The target is hydroxymethylpyrimidine pyrophosphatase.

Target sequence: MSQGRFIVLTDLDDTLFASERALPADAPRTHLAATDAHNQPLSYQTSAQRALWALTQRADIVVPVTGRTSYAIDRVTLPLTGQYRIASHGALVLEEGALAPEWHNAIAPQLSATRQTLDDAARTLRQAFAALGEPIAPTCRVLEDMGVPVYLSIKASGTLSHQAHAACVSVAAGHGLTLHANARNAALRPAYTCKAAACRFVLDQLIKRQPEDTVIGLGDSLSDVGFMGVSDFALAPTNSQLWTHVKELSQ

Starting minibinder sequence: MLEFTIPIKSDEEGDALYDLILDVFGDDDDDYDDDDDDDDDDGGNNVNPIIDYEKGVTFQVDSEEDYEEGKKLNPKVYEELYDKYLKKQ

Co-folded model of the target and the binder:
Amino acid sequence: MSQGRFIVLTDLDDTLFASERALPADAPRTHLAATDAHNQPLSYQTSAQRALWALTQRADIVVPVTGRTSYAIDRVTLPLTGQYRIASHGALVLEEGALAPEWHNAIAPQLSATRQTLDDAARTLRQAFAALGEPIAPTCRVLEDMGVPVYLSIKASGTLSHQAHAACVSVAAGHGLTLHANARNAALRPAYTCKAAACRFVLDQLIKRQPEDTVIGLGDSLSDVGFMGVSDFALAPTNSQLWTHVKELSQ
Amino acid sequence: MLEFTIPIKSDEEGDALYDLILDVFGDDDDDYDDDDDDDDDDGGNNVNPIIDYEKGVTFQVDSEEDYEEGKKLNPKVYEELYDKYLKKQ
Repeated sequence: MSQGRFIVLTDLDDTLFASERALPADAPRTHLAATDAHNQPLSYQTSAQRALWALTQRADIVVPVTGRTSYAIDRVTLPLTGQYRIASHGALVLEEGALAPEWHNAIAPQLSATRQTLDDAARTLRQAFAALGEPIAPTCRVLEDMGVPVYLSIKASGTLSHQAHAACVSVAAGHGLTLHANARNAALRPAYTCKAAACRFVLDQLIKRQPEDTVIGLGDSLSDVGFMGVSDFALAPTNSQLWTHVKELSQ
Repeated sequence: MLEFTIPIKSDEEGDALYDLILDVFGDDDDDYDDDDDDDDDDGGNNVNPIIDYEKGVTFQVDSEEDYEEGKKLNPKVYEELYDKYLKKQ
């Protein structure tokens, strides 16, 4: 009887490392994990995150599942030596650092229409933001990663206003896009920009998961719940957005 | 604060100019993290591009230091912005 493989699907930021701003004040800044766009130190591992990283490296297969673009993954200093990566919130499946042709072919029929949809949404939102008359309007642009339109990015200089957020909701609904937002930023995502769908594809079509294989999903946020749910086991830092929501539900 | 207003000939030119301005002076978009609790508000640059399809695109740069930084960090796209739009301002 063959022994099953141990497979890890893992988010990066706030799971395996954190930006300097997110670290405890007394945490040492000794284990660099990422640099910023100007090649300056940005993110580090705590002792717990180093131990978790070491644990993941005992798996047969480790797949990063990240919101980072393909070029932002290159700024991670941890040795990401596995065959597959999922970038740009699931829009890209990478094999050996290149766009996996099986994934690209699966999304290719919708790329032209999606680009048109995102461009139309961007123009609509830019006009809506200008019409709000705020001193500084959120910026709004379509992001592309390795030739794939990944999402419409909205960034505020301060907090995204209620009215700007409402405009995002309306435009997303009108264009069949999924809105994700935090206090300062929002993204309008097409259907293929989905971590869970990308993880299912990698497990089923590329790794060819067998019944004896075991999958553990590591994540820290509500946006990770989908791909963690594809796994057999989920692991979340207890100091995370996701765990805070779990505690609130338990009272 | 430096402020620019650039006339446009079409809606499509306005959209392209908007993106070009952000390519030179905008914040880095590759660090989006939808679960980020951003409690560090030390202020990025404040480009504020606004499209008015009758008048053109207006944008601002907080200081000459920020302007020179954008030029230094993004020289190829700055050259395009300058040659097409800023040279005649």

All structures and effects on binding described here come from computation, and none has been measured in an experiment.

The first trial makes the replacements Asp33Phe and Leu73Arg in the binder and outperforms the starting design in silico. In the binder's long acidic loop, Asp33 sits near a like charge, the target's Asp14. Phe33 instead nestles among the target's Tyr151, His180, Ala181, Asn182, Asn185, Ala186 and Ala187, and its backbone hydrogen-bonds to Tyr151. In the binder's second helix, Arg73 gives up the leucine's contact with target His38. Burying a ring in place of a charge is the likelier source of the gain, though neither replacement is tested alone. Both are carried forward into the baseline, the best design so far.

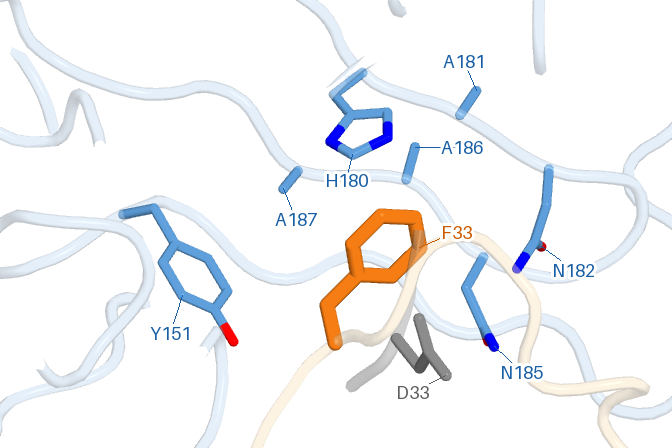
Asp33Phe beside target Tyr151, His180 and Asn185, with the old side chain in gray, the new one in orange and target residues in blue. Dashes in these pictures mark polar contacts in a single prediction; only those that persist from model to model count as bonds in the text.

Trial 2 combines Tyr32Phe with Phe33Asn and underperforms the baseline in silico. The binder shifts, and Asn33 holds no lasting contact. Phe32 leaves the target's Arg68 and Ala72, where the tyrosine lay, for His89 and much of the patch that Phe33 vacates, including Tyr151 and His180. The move suggests that this patch favors an aromatic ring, and that borrowing one from the neighboring position is an incomplete remedy.

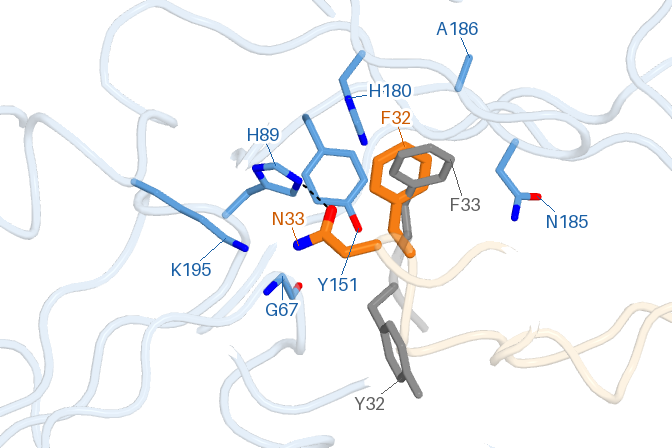
Tyr32Phe and Phe33Asn, with target His89, Tyr151, His180 and Asn185.

With Leu22Lys and Asp31Glu, trial 3 underperforms by a wide margin in silico, and no reliable binding arrangement emerges. In the baseline, Leu22 of the binder's first helix rests against target Thr139 and Arg141, while loop residue Asp31 lies against target Tyr71 and forms a salt bridge with Arg75. Lysine would bring a positive charge next to an arginine, and glutamate would push the acid farther out. Either could be responsible.

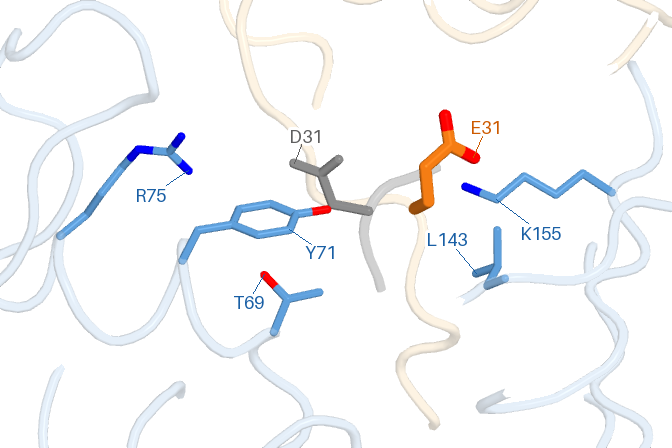
Asp31Glu, with target Tyr71 and Arg75 among the residues drawn.

Trial 4, Tyr18Val plus Tyr53Phe, greatly underperforms in silico. The variant cannot be placed on the target with confidence. Baseline Tyr18, in the first helix, lies along target Arg126 and hydrogen-bonds to the backbone of Cys140, and valine has neither the reach nor the hydroxyl for this. Phenylalanine keeps the ring with which the binder's loop residue Tyr53 meets target Gln127, so position 18 is the stronger suspect.

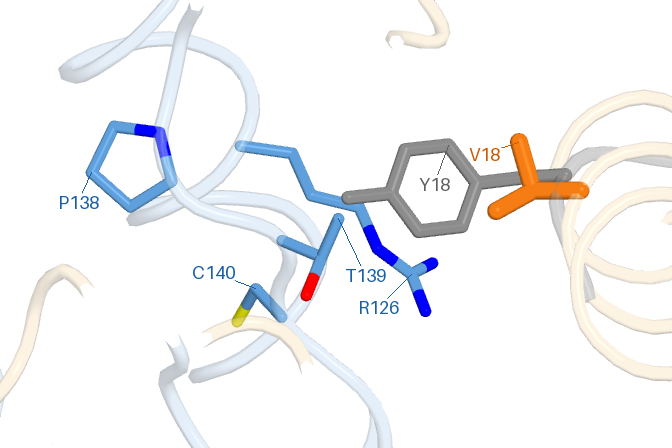
Tyr18Val overlaid on the baseline's pose, with target Arg126, Pro138, Thr139 and Cys140.

Asp36Leu and Ile50Val make up trial 5, which underperforms in silico. The binder's Asp36 lies against target Asp14 and near Asp220, whereas Leu36 only grazes Asn182. In the binder's second strand, Val50 sits more firmly on target Ala130 than the isoleucine does. Removing an apparent charge repulsion looks helpful, so the contacts do not readily explain the loss.

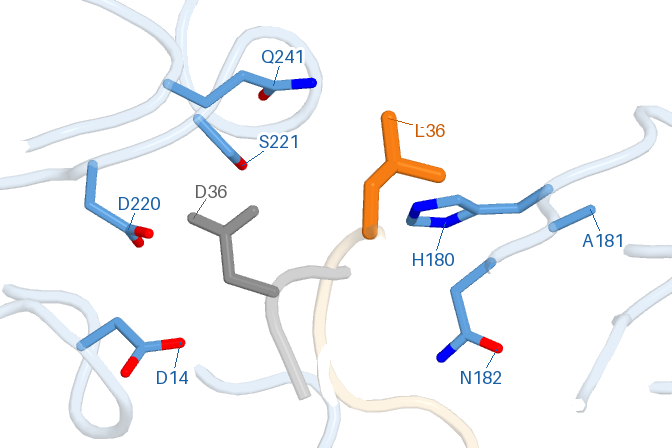
Asp36Leu, with target Asp14, Asn182 and Asp220.

Trial 6 pairs Tyr18Trp with Phe33Ser. In silico it underperforms severely, with no dependable model of the complex. Tryptophan is aromatic, but it is bulkier than tyrosine and lacks the hydroxyl suited to reaching the backbone of target Cys140. Serine is far too small to cover the surface from target Tyr151 to Ala187 that Phe33 occupies. Two well-connected residues change at once, and their shares of the loss cannot be separated.

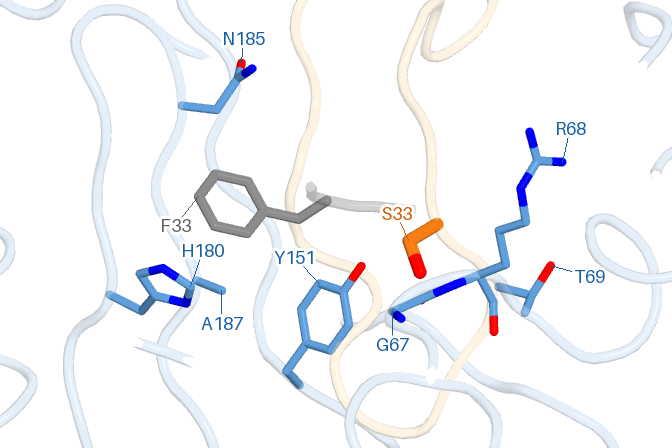
Phe33Ser overlaid on the baseline's pose, with target Tyr151, His180, Asn185 and Ala187.

In trial 7, Asp38Phe and Arg73Lys together underperform in silico. The binder's loop residue Asp38 forms a salt bridge with target Arg21, but Phe38 merely brushes Arg21 and Arg184. Lys73 keeps the positive charge and makes only faint contact with target His38, which loses its hydrogen bond to binder Asp28. The missing salt bridge is a plausible cause.

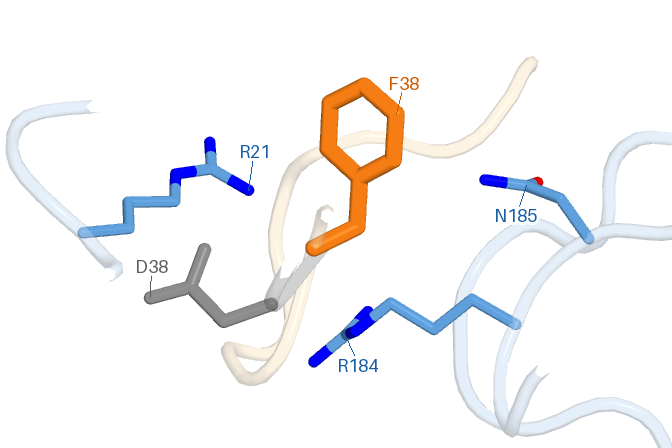
Asp38Phe, with target Arg21, Arg184 and Asn185.

Trial 8 introduces Glu3Thr and Asn45Leu and also underperforms in silico. Neither position, in the binder's first strand and long loop respectively, touches the target consistently before or after. Elsewhere, binder Ile51 settles against target Arg126, and binder Asp28 loses its hydrogen bond to target His38. Any effect seems to be indirect.

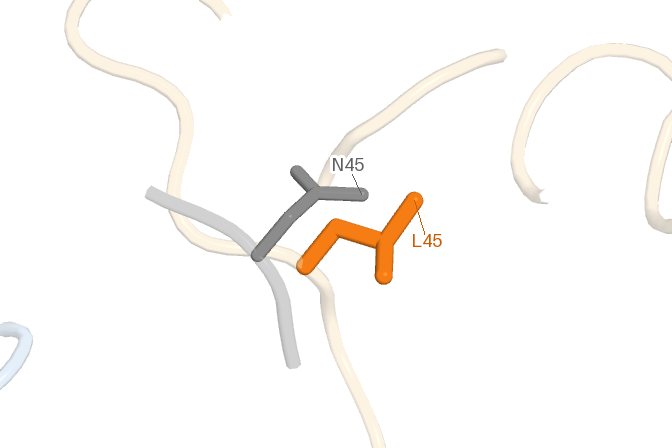
Asn45Leu, with no target residue near enough to be drawn.

Asp31Glu returns in trial 9 alongside Asp34Asn, and the variant underperforms heavily in silico, finding no well-defined position on the target. Neutralizing binder Asp34 would be expected to ease its repulsion with target Asp14. Asp31Glu, however, is now common to two large losses, which suggests that the fit against target Tyr71 and Arg75 depends on side-chain length as well as charge.

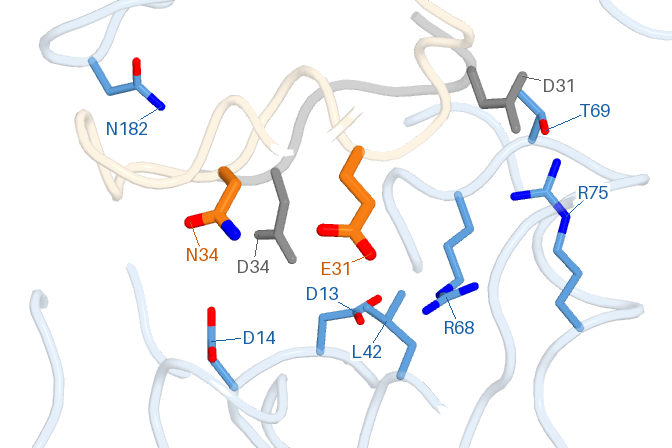
Asp31Glu and Asp34Asn overlaid on the baseline's pose, with target Asp13, Asp14 and Arg75.

The replacements in trial 10 are Asp38Ile and Ile51Gly, and the result underperforms in silico. Ile38 trades the salt bridge to target Arg21 for a glancing contact with Ala22. Position 51 touches the target only lightly either way, though glycine may loosen the binder's second strand. Binder Tyr53 gains a hydrogen bond to target Arg126. Both hydrophobic residues tried at position 38 accompany a loss, consistent with Arg21 preferring an acidic partner.

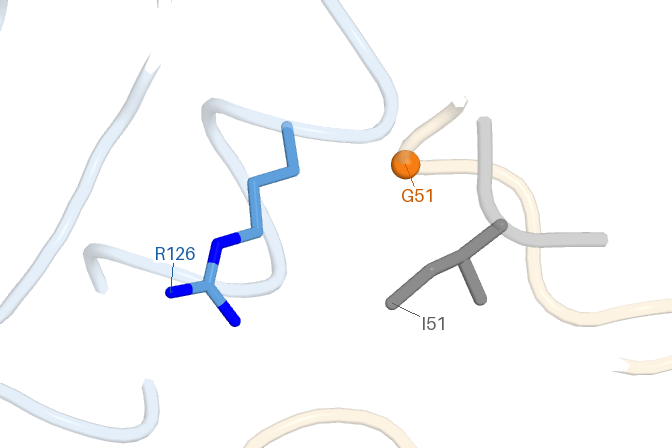
Ile51Gly, with target Arg126.

Trial 11, with Asp19Asn and Asp39Glu, performs about level with the baseline in silico and is not carried forward. In the first helix, Asp19 forms salt bridges with target Arg126 and Arg141. Asn19 loses these but hydrogen-bonds to Arg126 and retains a backbone hydrogen bond to Arg141, which may be enough to compensate. The longer Glu39 moves its loop contact from target Arg184 to Ala183.

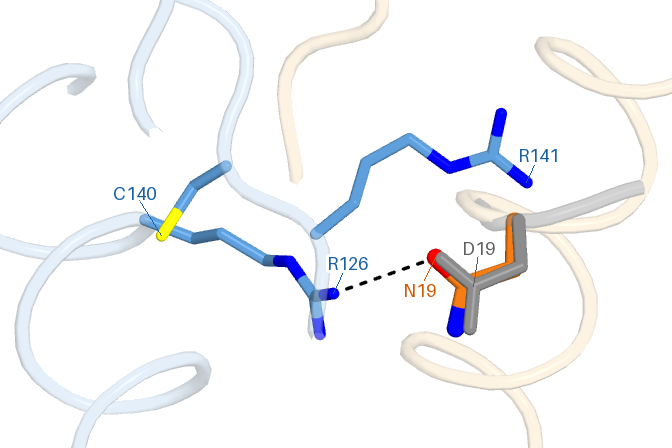
Asp19Asn, with target Arg126, Cys140 and Arg141.

When trial 12 joins Asp19Asn to Asn46Asp, the design underperforms in silico. Asn19 still hydrogen-bonds to target Arg126, but this time the backbone bond to Arg141 is gone. Asp46 loses the asparagine's light contacts with target Ile136 and Ser157, and the nearby binder Asn48 loses a hydrogen bond to the backbone of target Pro135. Since Asp19Asn is tolerated in the previous pairing, suspicion falls on adding another acid to an already acidic loop.

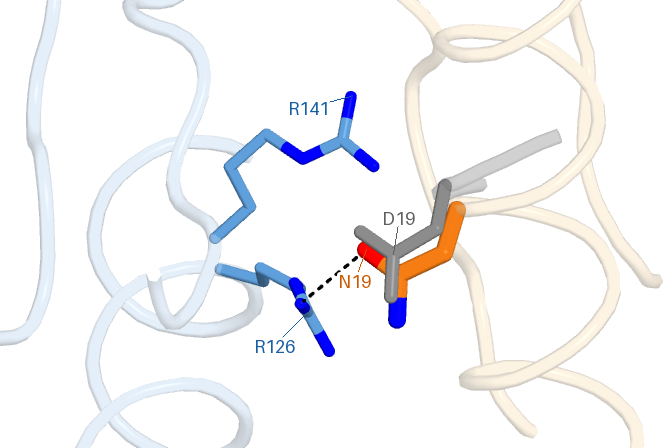
Asp19Asn, with target Arg126 and Arg141.

Trial 13 tests Tyr18Arg with Asp31Ala and underperforms drastically in silico, yielding no trustworthy placement. Arginine would replace the ring lying along target Arg126 with a like charge, and alanine cannot form a salt bridge to target Arg75. Every variant at binder position 18 or 31 has suffered a large predicted loss, although always in company with a second replacement.

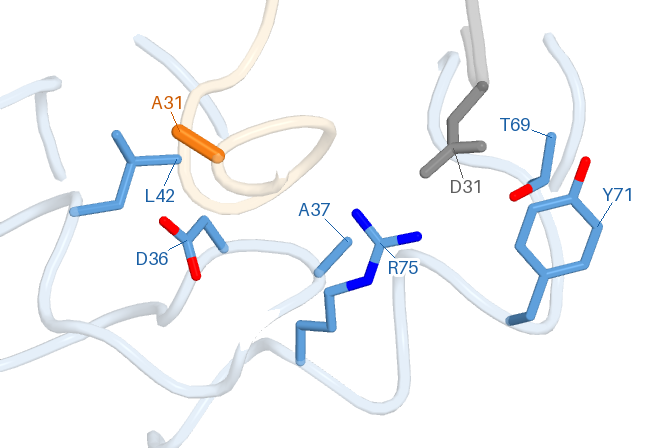
Asp31Ala overlaid on the baseline's pose, with target Thr69, Tyr71 and Arg75.

Asp28Pro and Pro49Ile, in trial 14, outperform the baseline in silico. Pro28 exchanges a hydrogen bond to target His38 for light contact with Ala37 and His38. Position 49 stays at the fringe, skimming target Ala137 instead of Thr139. Meanwhile, binder Asn45 gains a hydrogen bond to target Thr139, and binder Ile51 rests on target Arg126. The benefit may lie in the binder's own shape, since proline restrains a loop and isoleucine suits a strand better than proline does. Both replacements enter the baseline.

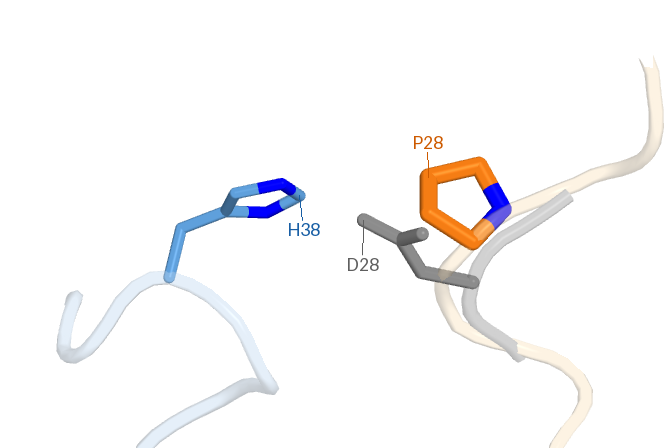
Asp28Pro, with target His38.

Trial 15 brings Leu22Gln and Asp35His, and it underperforms the new baseline in silico. Gln22 keeps the contact with target Thr139 but loses Arg141, which fits a preference for a nonpolar side chain here. Binder Asp35, despite lying near target Asp11 and Asp224, hydrogen-bonds to His180 and Ser223 and forms a salt bridge with Lys195. His35 is left with only a backbone hydrogen bond to target Asn182. An acid can evidently find good partners even among like charges.

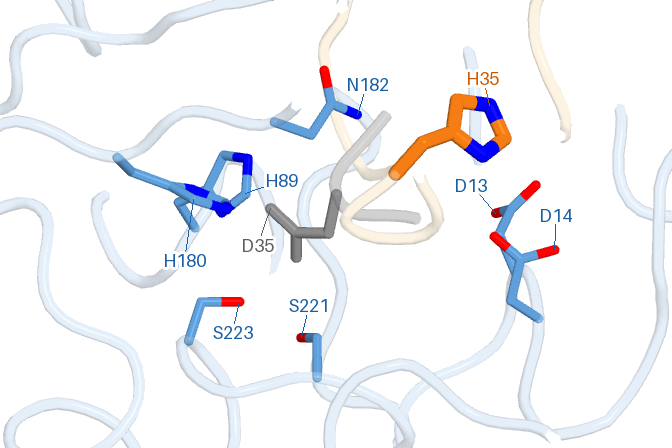
Asp35His, with target His180, Asn182 and Ser223.

With Lys9Glu and Asn46Lys, trial 16 outperforms the baseline in silico. Loop position 9 stays clear of the target, and Lys46, replacing an asparagine that now has no regular contact, only brushes target Ile136. The gains appear elsewhere: binder Asp19 recovers its salt bridge and backbone hydrogen bond with target Arg141, and the backbone of binder Asp37 bonds to target Asn182. Lysine may help balance the acidic loop, which would fit the loss with Asn46Asp, but its effect is not isolated. Both replacements are kept.

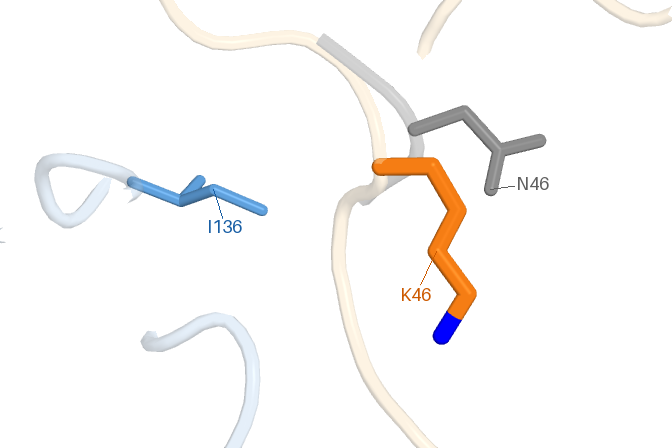
Asn46Lys, with target Ile136.

Trial 17 makes Phe33Asp and Asn45Asp, and in silico the design underperforms by a large margin. Asp45 preserves the asparagine's hydrogen bond and contact with target Thr139. Asp33, however, leaves the whole patch around target Tyr151 and touches only Gly67. The binder moves, its Asp19 parting from target Arg141 and its Asp31 from target Tyr71. As with asparagine and serine, a small polar residue appears unable to stand in for Phe33.

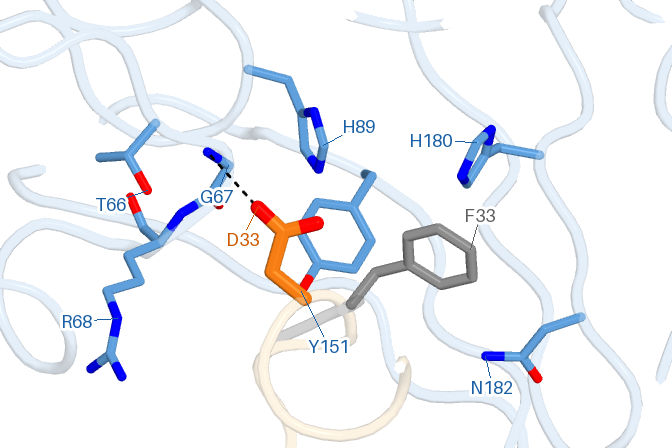
Phe33Asp, with target Gly67, His89, Tyr151 and His180.

In trial 18, Asp15Asn and Pro28Glu strongly underperform in silico. Asp15, in the first helix, forms salt bridges with target Arg123 and Arg126, while Asn15 scarcely reaches Arg126. The binder's Asp11 also loses contact with target Arg123. Glu28 hydrogen-bonds to target His38, much as the original aspartate does, but gives up proline's rigidity. The lost salt bridges probably account for much of the drop.

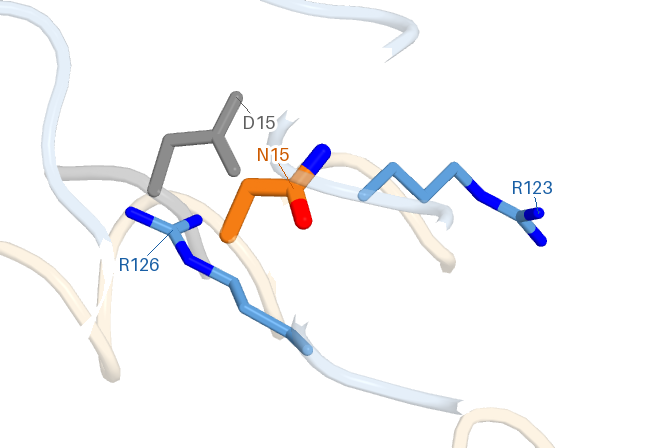
Asp15Asn, with target Arg123 and Arg126.

The best design overall is that of trial 16, which carries Lys9Glu, Asp28Pro, Asp33Phe, Asn46Lys, Pro49Ile and Leu73Arg. It far outperforms the starting design in silico, and its interface is predicted with confidence.

Final sequence: MLEFTIPIESDEEGDALYDLILDVFGDPDDDYFDDDDDDDDDGGNKVNIIIDYEKGVTFQVDSEEDYEEGKKRNPKVYEELYDKYLKKQ

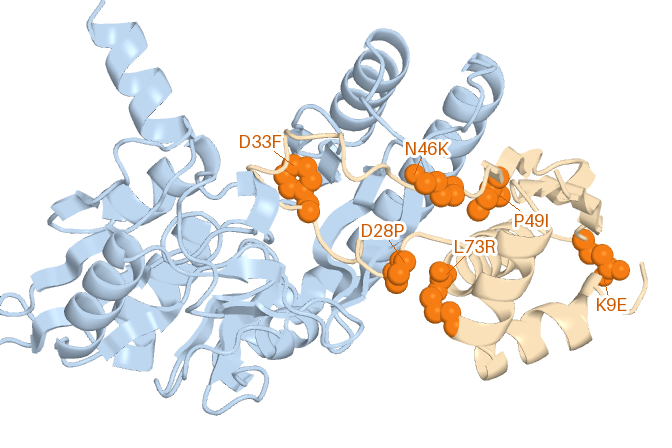
The final complex, with the target in pale blue, the binder in pale orange and the side chains that differ from the start as orange spheres.

The predictions favor a binder that combines well-placed aromatic rings with acids facing the target's arginines, though paired replacements leave each position's share uncertain. In the first helix, binder Glu12, Asp15, Asp19 and Asp23 meet target Arg123, Arg126 and Arg141. The charge seems important at position 15, while position 19 can accept an amide. The same helix does best with tyrosine at 18, reaching the backbone of target Cys140, and leucine at 22, against target Thr139 and Arg141.

In the binder's loop, the predictions favor phenylalanine at 33 for the patch around target Tyr151 and His180, a short acid at 31 for target Arg75, aspartate at 35 for target His180 and Ser223, and acids at 37 to 39 near target Arg21. Pro28, Lys46 and Ile49 belong to favorable pairs and may help through the binder's shape or charge balance. The computed results argue against small polar residues at 33, replacing Tyr18 or Asp31, hydrophobic residues at 38, and removing an acid merely because a target acid lies nearby.